# Talking through a binder for a bacterial response regulator

Our target is a response regulatory domain-containing protein from Pseudomonadota. Such domains typically receive a phosphoryl group from a partner kinase, switching a signalling pathway.

The target chain: MVNETTRSDDDRPVILLVEDEALTIMDLGDVLEDGGYETVQCASAERALGILQTRTDIRGLITDVELSGKVNGFDLANAVSEARPTLPIVIVSGRAAPDPERIPAGARFISRPCTGEDILQQIQSLIPC

Our binder is a minibinder of 80 residues.

The starting design: SPLPPSERINRPLLRTLILFAELAENNPGAFELLKPIVKAHLEAVENFLKDYRKDPEKYAEYEISPEVIERIEKALEEVQ

Predicted starting complex, target first:
Amino acid sequence: MVNETTRSDDDRPVILLVEDEALTIMDLGDVLEDGGYETVQCASAERALGILQTRTDIRGLITDVELSGKVNGFDLANAVSEARPTLPIVIVSGRAAPDPERIPAGARFISRPCTGEDILQQIQSLIPC
Amino acid sequence: SPLPPSERINRPLLRTLILFAELAENNPGAFELLKPIVKAHLEAVENFLKDYRKDPEKYAEYEISPEVIERIEKALEEVQ
Repeated sequence: MVNETTRSDDDRPVILLVEDEALTIMDLGDVLEDGGYETVQCASAERALGILQTRTDIRGLITDVELSGKVNGFDLANAVSEARPTLPIVIVSGRAAPDPERIPAGARFISRPCTGEDILQQIQSLIPC
Repeated sequence: SPLPPSERINRPLLRTLILFAELAENNPGAFELLKPIVKAHLEAVENFLKDYRKDPEKYAEYEISPEVIERIEKALEEVQ
């Protein structure tokens, strides 16, 4: 199959990754890029807001819950869901028991331990490429 | 509440409005995100502001500052 003849790098769906653990975000980015997505990576919700303001081509959001700073991943996901209700969101948490009231309607939630492949599968179902 | 769900504010929406109105002091991206949220929920936000002015103690757990209210009002003004 000749994927390169049907899609340039400019056409790959762009996923914003928000995770303050450097190795975690790099590993996830590699998995998603191998899966046919482009990634934009940042370590904070505040940075993610700036990216979302300037990049109109973001097609999905993956955020860890536990982010440093005033805004955590639930806060970010809720705000993005309200502002852009058609934007797919995946929330990843190391916590054993997420608060269901904090998960935006339509968002996908994944508890760790999970693999980057598990996350990729969620993204593929939401944003086929 | 006697209002339909789409016309009354719920806890997740209110927490989001407050948090991003707070962030907007120093983060223009937060305010730019706040505006479409307010636009999607015009009636709920308008009703919240009326209810807050009438009975702010109902919302005491949220510790809402006057600056937060002003930013929500500004966002509401800009999207109408």

Two binder helices do most of the touching. On the first, Thr16, Leu19, Phe20 and Leu23 lie against the target's Leu49, Lys70, Val71, Asp75 and Ala79. On the second, Leu33, Pro36 and Ile37 cover the target's Ala79, Glu82 and Ala83, while Glu32 rests on the target's Gln53. Gly29 offers that glutamine a backbone hydrogen bond, and His41, in the loop that follows, hydrogen-bonds to the target's Glu82.

The structures are modelled, and whether a mutation raises, lowers or preserves binding is also a computed judgement, not a measurement. Each step starts from the running best, the most favored design so far.

## Step 1: Position 23

We begin with glutamate in place of Leu23 on the binder's first helix. This mutation is expected to hurt, so the starting design remains the running best.

Leu23 rests on the target's Val71, one oily side chain against another. With Glu23 the model finds no placement it can trust. A likely reason is that a charged group makes a poor partner for valine.

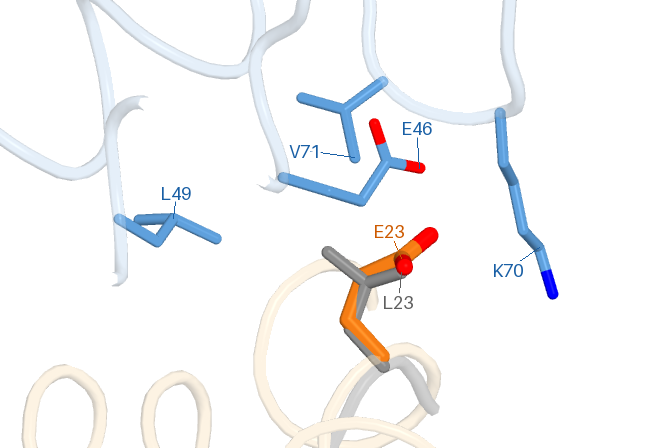
Glutamate in place of Leu23, laid onto the earlier pose, with the old side chain gray, the new one orange and target residues Glu46, Leu49, Lys70 and Val71 blue. Dashes in these pictures mark polar contacts in a single prediction; only those that persist from model to model count as bonds in the text.

## Step 2: Positions 22, 29, 33 and 36

Four mutations arrive together: tyrosine in place of Glu22, Gly29 and Leu33, and methionine in place of Pro36. As a set they are expected to hurt, and none is kept.

Before the change, Glu22 only grazes the target's Lys70, Gly29 bonds to Gln53 through its backbone, and Leu33 and Pro36 cover Ala83. Afterwards no dependable arrangement emerges. Three added aromatic rings may simply be too much bulk, but this set cannot say which mutation matters most.

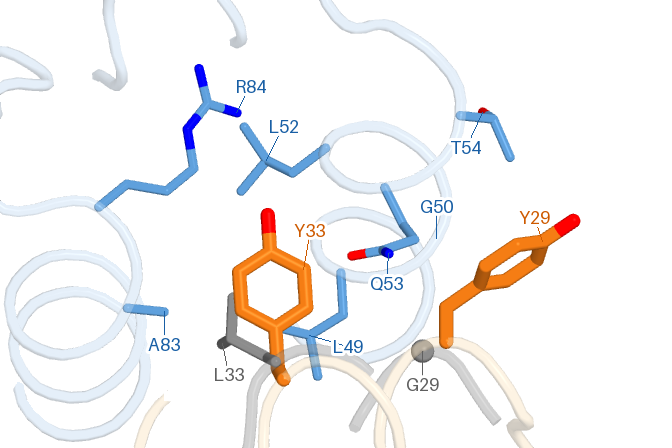
Tyrosine in place of Leu33 and Gly29, with target residues including Leu49, Gln53, Ala83 and Arg84.

## Step 3: Position 29

Now one of those mutations stands alone: tyrosine in place of Gly29, at the start of the second helix. By itself it is expected to hurt, and the running best is still the starting design.

Glycine has no side chain, and here its backbone hydrogen-bonds to the target's Gln53. The model cannot place the tyrosine version reliably. Perhaps the large ring crowds a close approach.

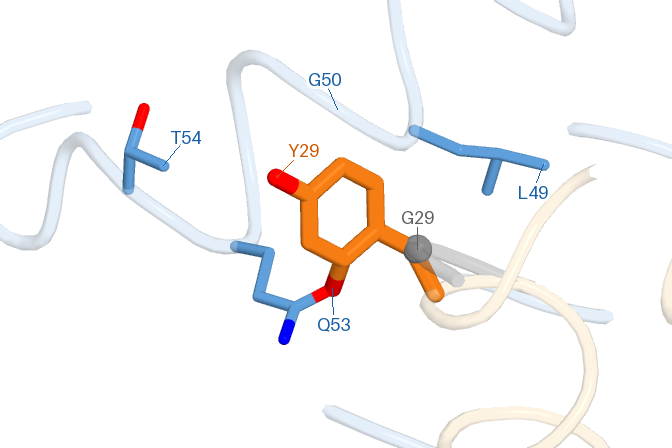
Tyrosine in place of Gly29, with target residues Leu49, Gly50, Gln53 and Thr54.

## Step 4: Positions 13, 28, 30 and 32

The next set puts tyrosine in place of Leu13, arginine in place of Pro28, glutamate in place of Ala30 and glutamine in place of Glu32. Together they are expected to hurt, so all four are dropped.

Leu13 has no steady contact with the target. Pro28 and Ala30 lightly brush Gln53 and Leu49, while Glu32 sits more firmly on Gln53. The new complex has no trustworthy pose. Glu30 would bring charge near an oily leucine, a plausible drawback, though the four effects cannot be separated.

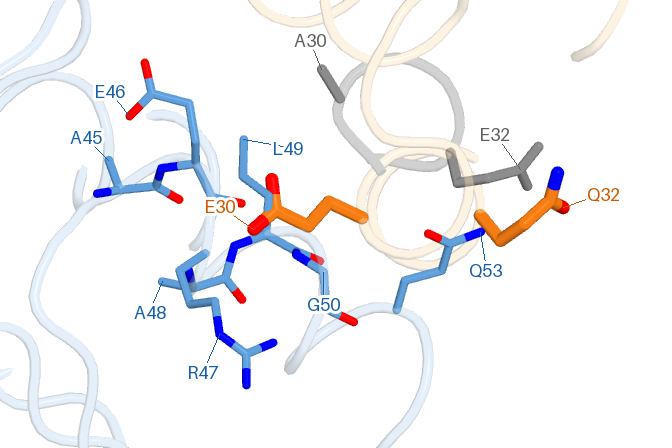
Glutamate in place of Ala30 and glutamine in place of Glu32, laid onto the earlier pose, near target residues Glu46, Leu49 and Gln53.

## Step 5: Positions 12, 23, 37 and 40

Here we have valine in place of Pro12, glutamate in place of Leu23, valine in place of Ile37 and phenylalanine in place of Ala40. The combination is expected to hurt, and the running best stands.

Glu23 already hurts alone in step 1, so its return may explain part of this: charge again replaces an oily contact with the target's Val71. Ile37, which touches Ala79, Glu82 and Ala83, also becomes smaller. Pro12 makes no steady contact beforehand, and Ala40 only skims Glu82. The other three mutations cannot be judged individually.

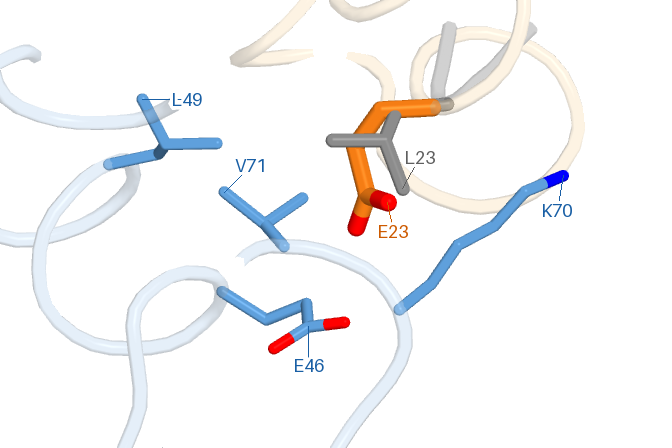
Glutamate in place of Leu23, laid onto the earlier pose, with target residues Glu46, Leu49, Lys70 and Val71.

## Step 6: Positions 23, 30, 33 and 41

This time it is valine in place of Leu23, leucine in place of Ala30, arginine in place of Leu33 and asparagine in place of His41. The set is expected to hurt and goes no further.

Leu33 lies on two target alanines, 79 and 83, where a charged arginine looks like a poor exchange for an oily side chain. His41 gives up its place beside Glu82, to which it hydrogen-bonds. With no reliable new pose, blame cannot be divided among the four.

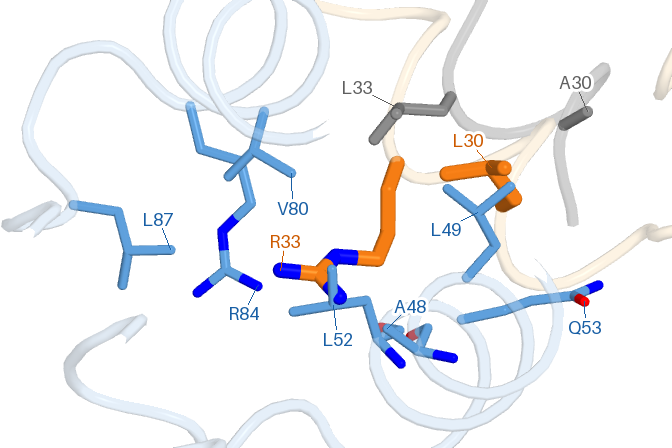
Arginine in place of Leu33 and leucine in place of Ala30, laid onto the earlier pose, near target residues Leu49, Gln53 and Arg84.

## Step 7: Positions 20 and 33

Two aromatic mutations come as a pair: tryptophan in place of Phe20 and tyrosine in place of Leu33. They are expected to help a great deal, and both enter the running best.

Phe20 touches the target's Leu49, Asp75 and Ala79. Trp20 keeps Leu49, adds Leu52, Gln53 and Ala83, and hydrogen-bonds to the backbone of Ala79. Tyr33 keeps Ala83 and reaches Gln53 and Arg84. The binder shifts, losing contacts made by Leu23, Gly29 and Pro36. Larger rings that also carry polar groups may suit this mixed surface, but the pair shares the credit.

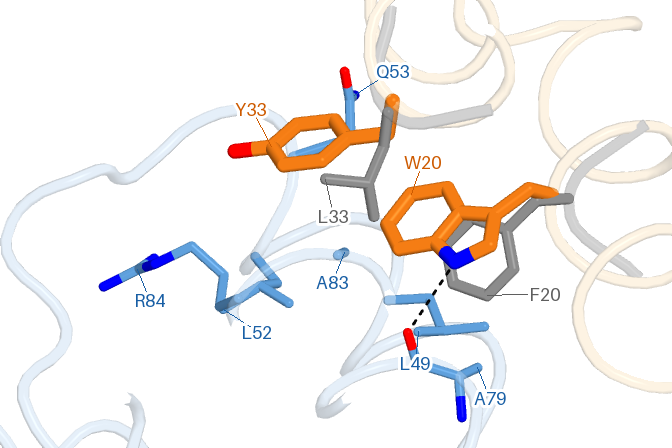
Tryptophan in place of Phe20 and tyrosine in place of Leu33, with the old binder laid onto the new pose and target residues including Leu49, Gln53, Ala79 and Ala83.

## Step 8: Positions 12 and 19

On the first helix, tyrosine replaces Pro12 and alanine replaces Leu19. Together these mutations are expected to hurt badly, so proline and leucine stay.

In the running best, Pro12 now touches the target's Asn78, and Leu19 covers Val71 and Asp75. Neither replacement holds a steady contact, and Ile37 loses Ala83 as the pose moves. Alanine is probably too short to fill leucine's role, though Tyr12 may contribute to the loss.

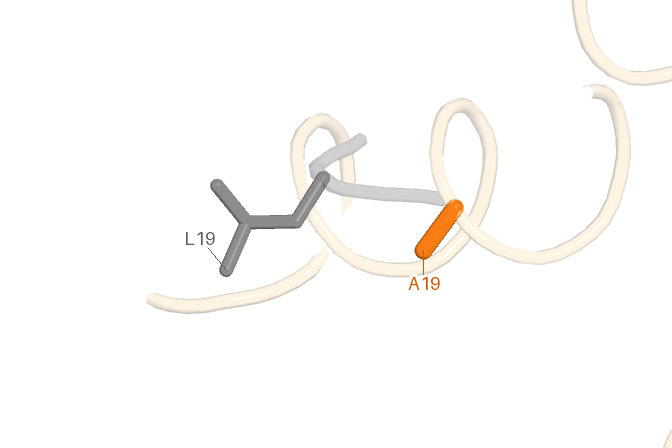
Alanine in place of Leu19, with the old binder laid onto the new pose and no target residue close enough to be drawn.

## Step 9: Position 46

We move to the binder's third helix, with arginine in place of Glu46. This single mutation is expected to help, and it joins the running best.

Neither the old nor the new side chain touches the target steadily. Elsewhere, Leu23 regains Val71 and Ile37 regains Ala79. Those gains accompany the swap from negative to positive charge, but the contacts do not show how one leads to the other.

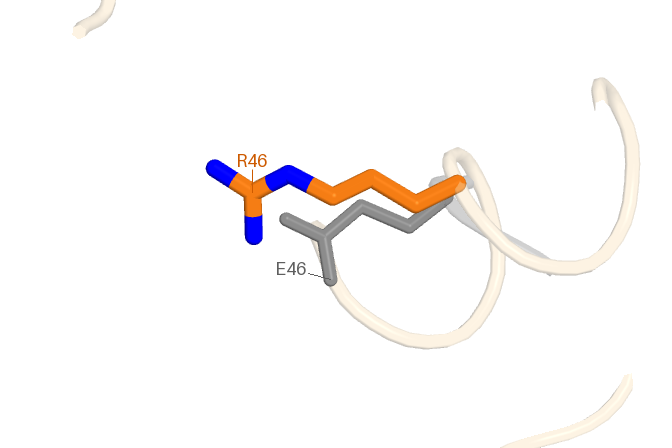
Arginine in place of the binder's Glu46, with the old binder laid onto the new pose and no target residue close enough to be drawn.

## Step 10: Positions 33 and 37

Leucine now replaces both Tyr33 and Ile37 on the second helix. The pair is expected to hurt badly, and neither mutation is retained.

Tyr33 has been touching the target's Leu49, Leu52, Gln53, Val80 and Ala83, with a backbone hydrogen bond to Gln53. Ile37 covers Ala79, Glu82 and Ala83. The double change leaves no believable pose. Losing tyrosine's aromatic, partly polar surface is one possible cause, but the reshaped side chain at 37 is another.

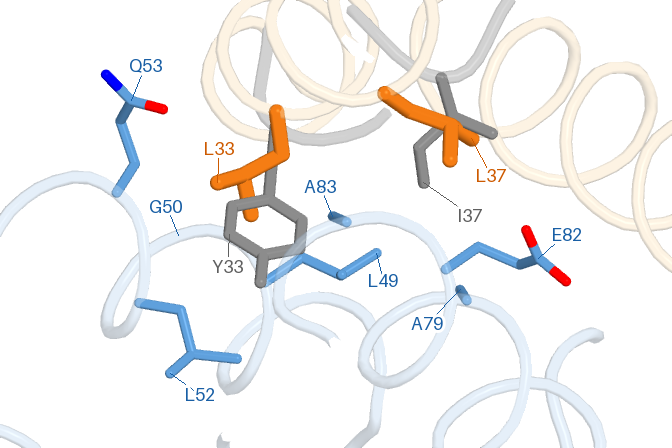
Leucine in place of Tyr33 and Ile37, with target residues including Leu49, Gln53, Glu82 and Ala83.

## Step 11: Position 15

A conservative mutation follows: lysine in place of Arg15 on the first helix. Even so, it is expected to hurt badly, and arginine remains.

Both side chains form a salt bridge with the target's Asp75, so the main contact looks preserved. Pro12 loses Asn78 and Leu23 loses Val71, while Arg11 no longer sits near the like-charged Arg102. The contacts do not account for so large a drop.

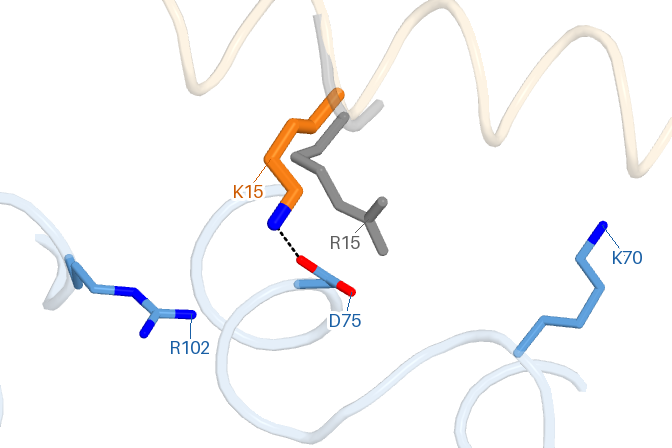
Lysine in place of Arg15, with target residues Lys70, Asp75 and Arg102.

## Step 12: Positions 12, 22, 27 and 30

The next four are leucine in place of Pro12, methionine in place of Glu22, leucine in place of Asn27 and threonine in place of Ala30. As a group they are expected to hurt badly, leaving the running best unchanged.

Pro12 touches the target's Asn78, Glu22 its Lys70, Asn27 its Glu46 and Ala30 its Leu49. No reliable pose survives. Replacing negative Glu22 removes a charge suited to lysine, which may matter, but no mutation here is isolated.

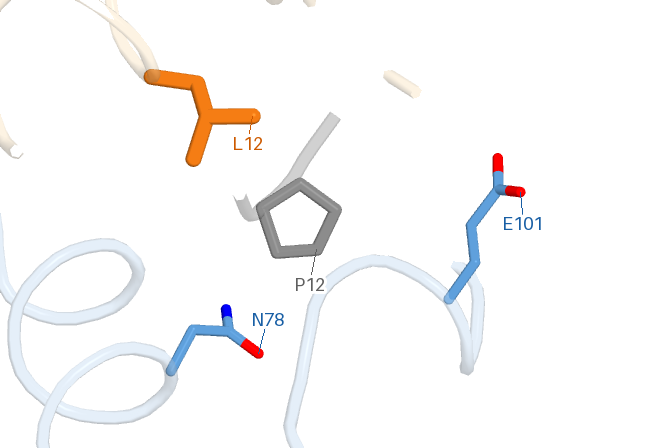
Leucine in place of Pro12, laid onto the earlier pose, with target residues Asn78 and Glu101.

## Step 13: Position 23

Back at this position, isoleucine takes the place of Leu23. The mutation is expected to make little difference, so leucine stays in the running best.

Leu23 touches the target's Glu46 and Val71; Ile23 keeps Glu46 and trades Val71 for Leu49. As the pose shifts, Thr16 gains Ala79 and Glu82, while Asn27 and Ala30 lose contacts. The two side chains are similarly sized and oily, which probably explains the near-even result.

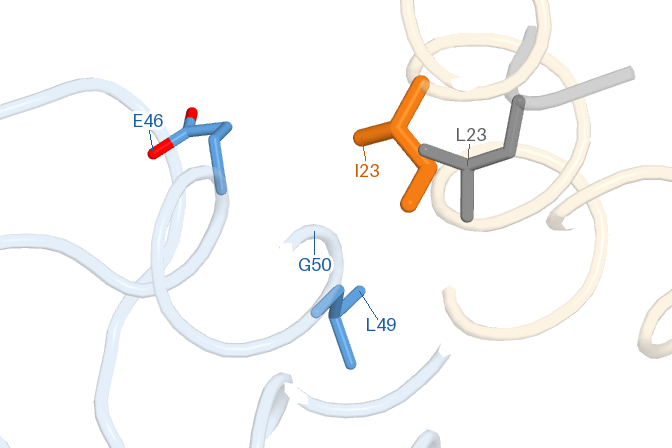
Isoleucine in place of Leu23, with the old binder laid onto the new pose and target residues Glu46, Leu49 and Gly50.

## Step 14: Positions 15 and 40

Methionine replaces Arg15, and arginine replaces Ala40. This pair is expected to hurt badly, so neither is adopted here.

Met15 still touches the target's Asp75 but cannot form arginine's salt bridge. Arg40, by contrast, gains a salt bridge with Glu82 and a hydrogen bond to its backbone. Leu19, Leu23 and Glu32 each lose a contact. The missing charge pair at Asp75 may outweigh the gain at Glu82.

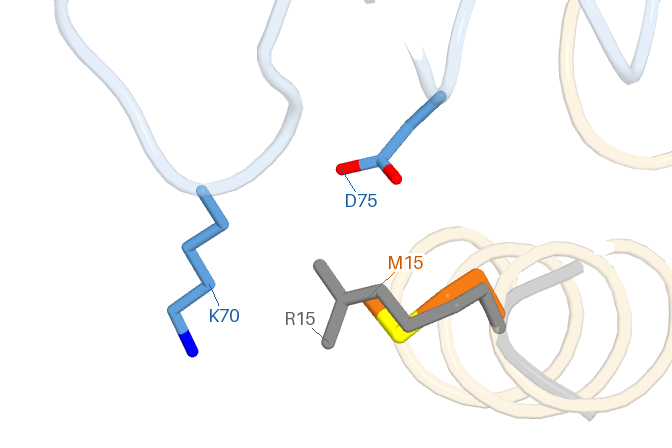
Methionine in place of Arg15, with target residues Lys70 and Asp75.

## Step 15: Positions 15, 29, 36 and 40

The same two mutations return with company: methionine in place of Arg15, glutamine in place of Gly29, alanine in place of Pro36 and arginine in place of Ala40. The foursome is expected to help, and all four enter the running best.

Gln29 settles on the target's Gln53, and Arg40 again pairs with Glu82. Arg11 now forms a salt bridge with Asp75, perhaps making up for the charge lost at 15. Thr16 hydrogen-bonds to the backbone of Ala79. Compared with step 14, Gln29 and Ala36 together turn the prediction around, though their shares are unknown.

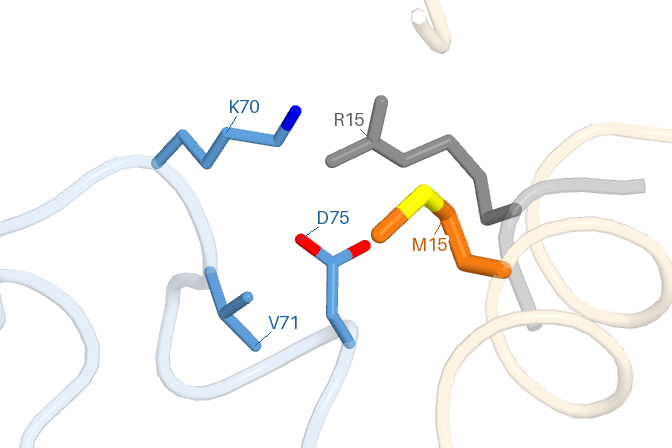
Methionine in place of Arg15, with target residues Lys70, Val71 and Asp75.

## Step 16: Positions 11, 19, 27 and 33

Now come asparagine in place of Arg11, tryptophan in place of Leu19, tyrosine in place of Asn27 and glutamine in place of Tyr33. They are expected to hurt badly together, and none is carried forward.

Arg11 pairs with the target's Asp75, Leu19 covers Leu49 and Val71, Asn27 hydrogen-bonds to Gln53, and Tyr33 spans Gln53, Ala83 and Arg84. No dependable pose replaces this network. Neutral Asn11 cannot keep the salt bridge, one likely cost among several.

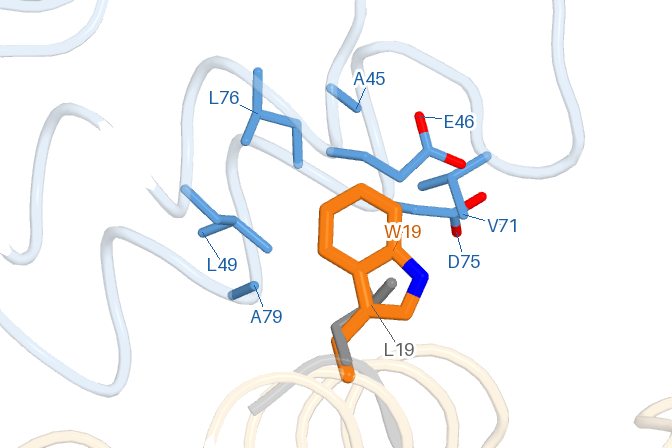
Tryptophan in place of Leu19, with target residues including Leu49, Val71, Asp75 and Ala79.

## Step 17: Positions 29, 31, 33 and 50

This set has glycine in place of Gln29, tryptophan in place of Phe31, threonine in place of Tyr33 and glutamate in place of Lys50. Overall it is expected to neither help nor hurt noticeably, and the running best is kept.

Gly29 restores a backbone hydrogen bond to the target's Gln53, while Thr33 keeps only Ala83. Positions 31 and 50 have no steady target contact before or after. The restored bond may offset the smaller side chain at 33, but the set could also hide opposing effects.

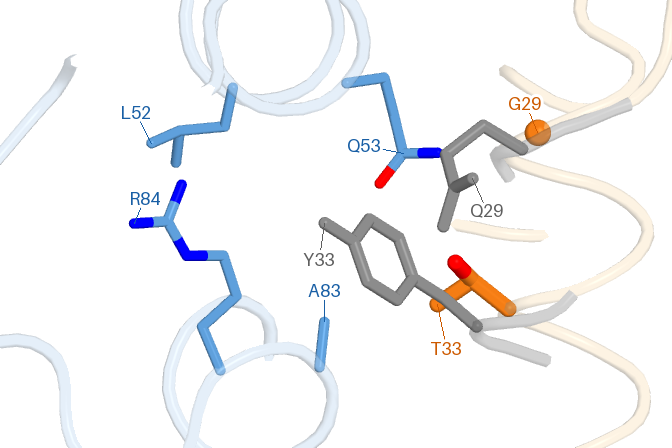
Threonine in place of Tyr33 and glycine in place of Gln29, with target residues Leu52, Gln53, Ala83 and Arg84.

## Step 18: Positions 11, 15, 16 and 63

We next see tyrosine in place of Arg11, glutamate in place of Met15, isoleucine in place of Thr16 and alanine in place of Glu63. Together these mutations are expected to hurt badly, so all are set aside.

Two salt bridges disappear: Arg11 with the target's Asp75, and Glu63 with its Lys70. Glu15 would also bring negative charge towards Asp75, probably an unfavorable match. Ile16 cannot make threonine's side-chain hydrogen bond to the backbone of Ala79. With no trustworthy pose, these costs cannot be ranked.

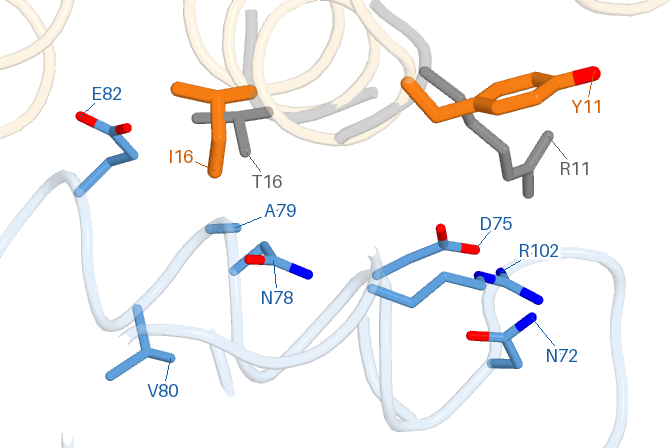
Isoleucine in place of Thr16 and tyrosine in place of Arg11, laid onto the earlier pose, near target residues Asp75, Ala79, Glu82 and Arg102.

## Step 19: Position 16

Finally, lysine takes the place of Thr16. Alone, this mutation is expected to hurt badly, and threonine keeps its place.

Thr16 touches the target's Ala79 and Glu82 and hydrogen-bonds to the backbone of Ala79. Lysine's charge could in principle suit Glu82, yet the model finds no reliable pose. Its greater length may be what this close contact cannot accommodate.

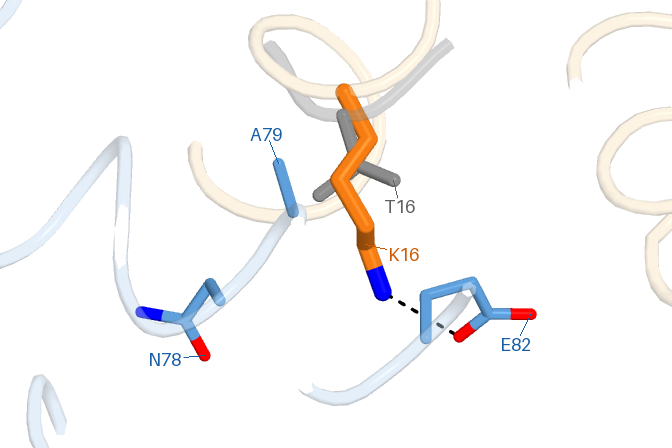
Lysine in place of Thr16, with target residues Asn78, Ala79 and Glu82.

## Where the design ends, and what this target wants

The overall best is the design from step 15, predicted to be far better than the start.

The final design: SPLPPSERINRPLLMTLILWAELAENNPQAFEYLKAIVKRHLEAVRNFLKDYRKDPEKYAEYEISPEVIERIEKALEEVQ

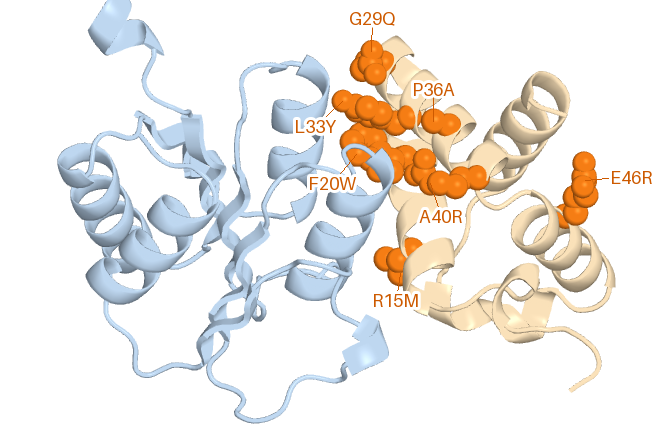
The whole final complex, with the target pale blue, the binder pale orange and the side chains that differ from the start shown as orange spheres.

The predictions favor a broad aromatic and oily center. Trp20 and Tyr33 cover the target's Leu49, Gln53 and Ala83 region, though their large gain comes as a pair, and threonine at 33 holds even within a mixed set. Leu19 and position 23 want oily side chains: leucine and isoleucine are nearly interchangeable at 23, while glutamate hurts there alone. Ile37 is worth keeping, although its replacements are tested only in groups.

Around that center, polar side chains need the right partners. Thr16 suits the tight spot at Ala79, and lysine there is strongly disfavored. Arg11 pairs with Asp75, Arg40 with Glu82, and Glu63 with Lys70; His41 adds a hydrogen bond to Glu82. Position 15 depends on its surroundings: lysine hurts alone, while methionine is favored only alongside the other changes of step 15.

At position 29, glycine or glutamine appears workable, but tyrosine hurts by itself. Pro12 is also best left alone for now, since every set that changes it fares worse. Arg46 helps without touching the target, a reminder that visible contacts do not explain everything. Above all, the predictions advise against placing charge on the oily patch, crowding close contacts, or judging a mutation without its neighbors.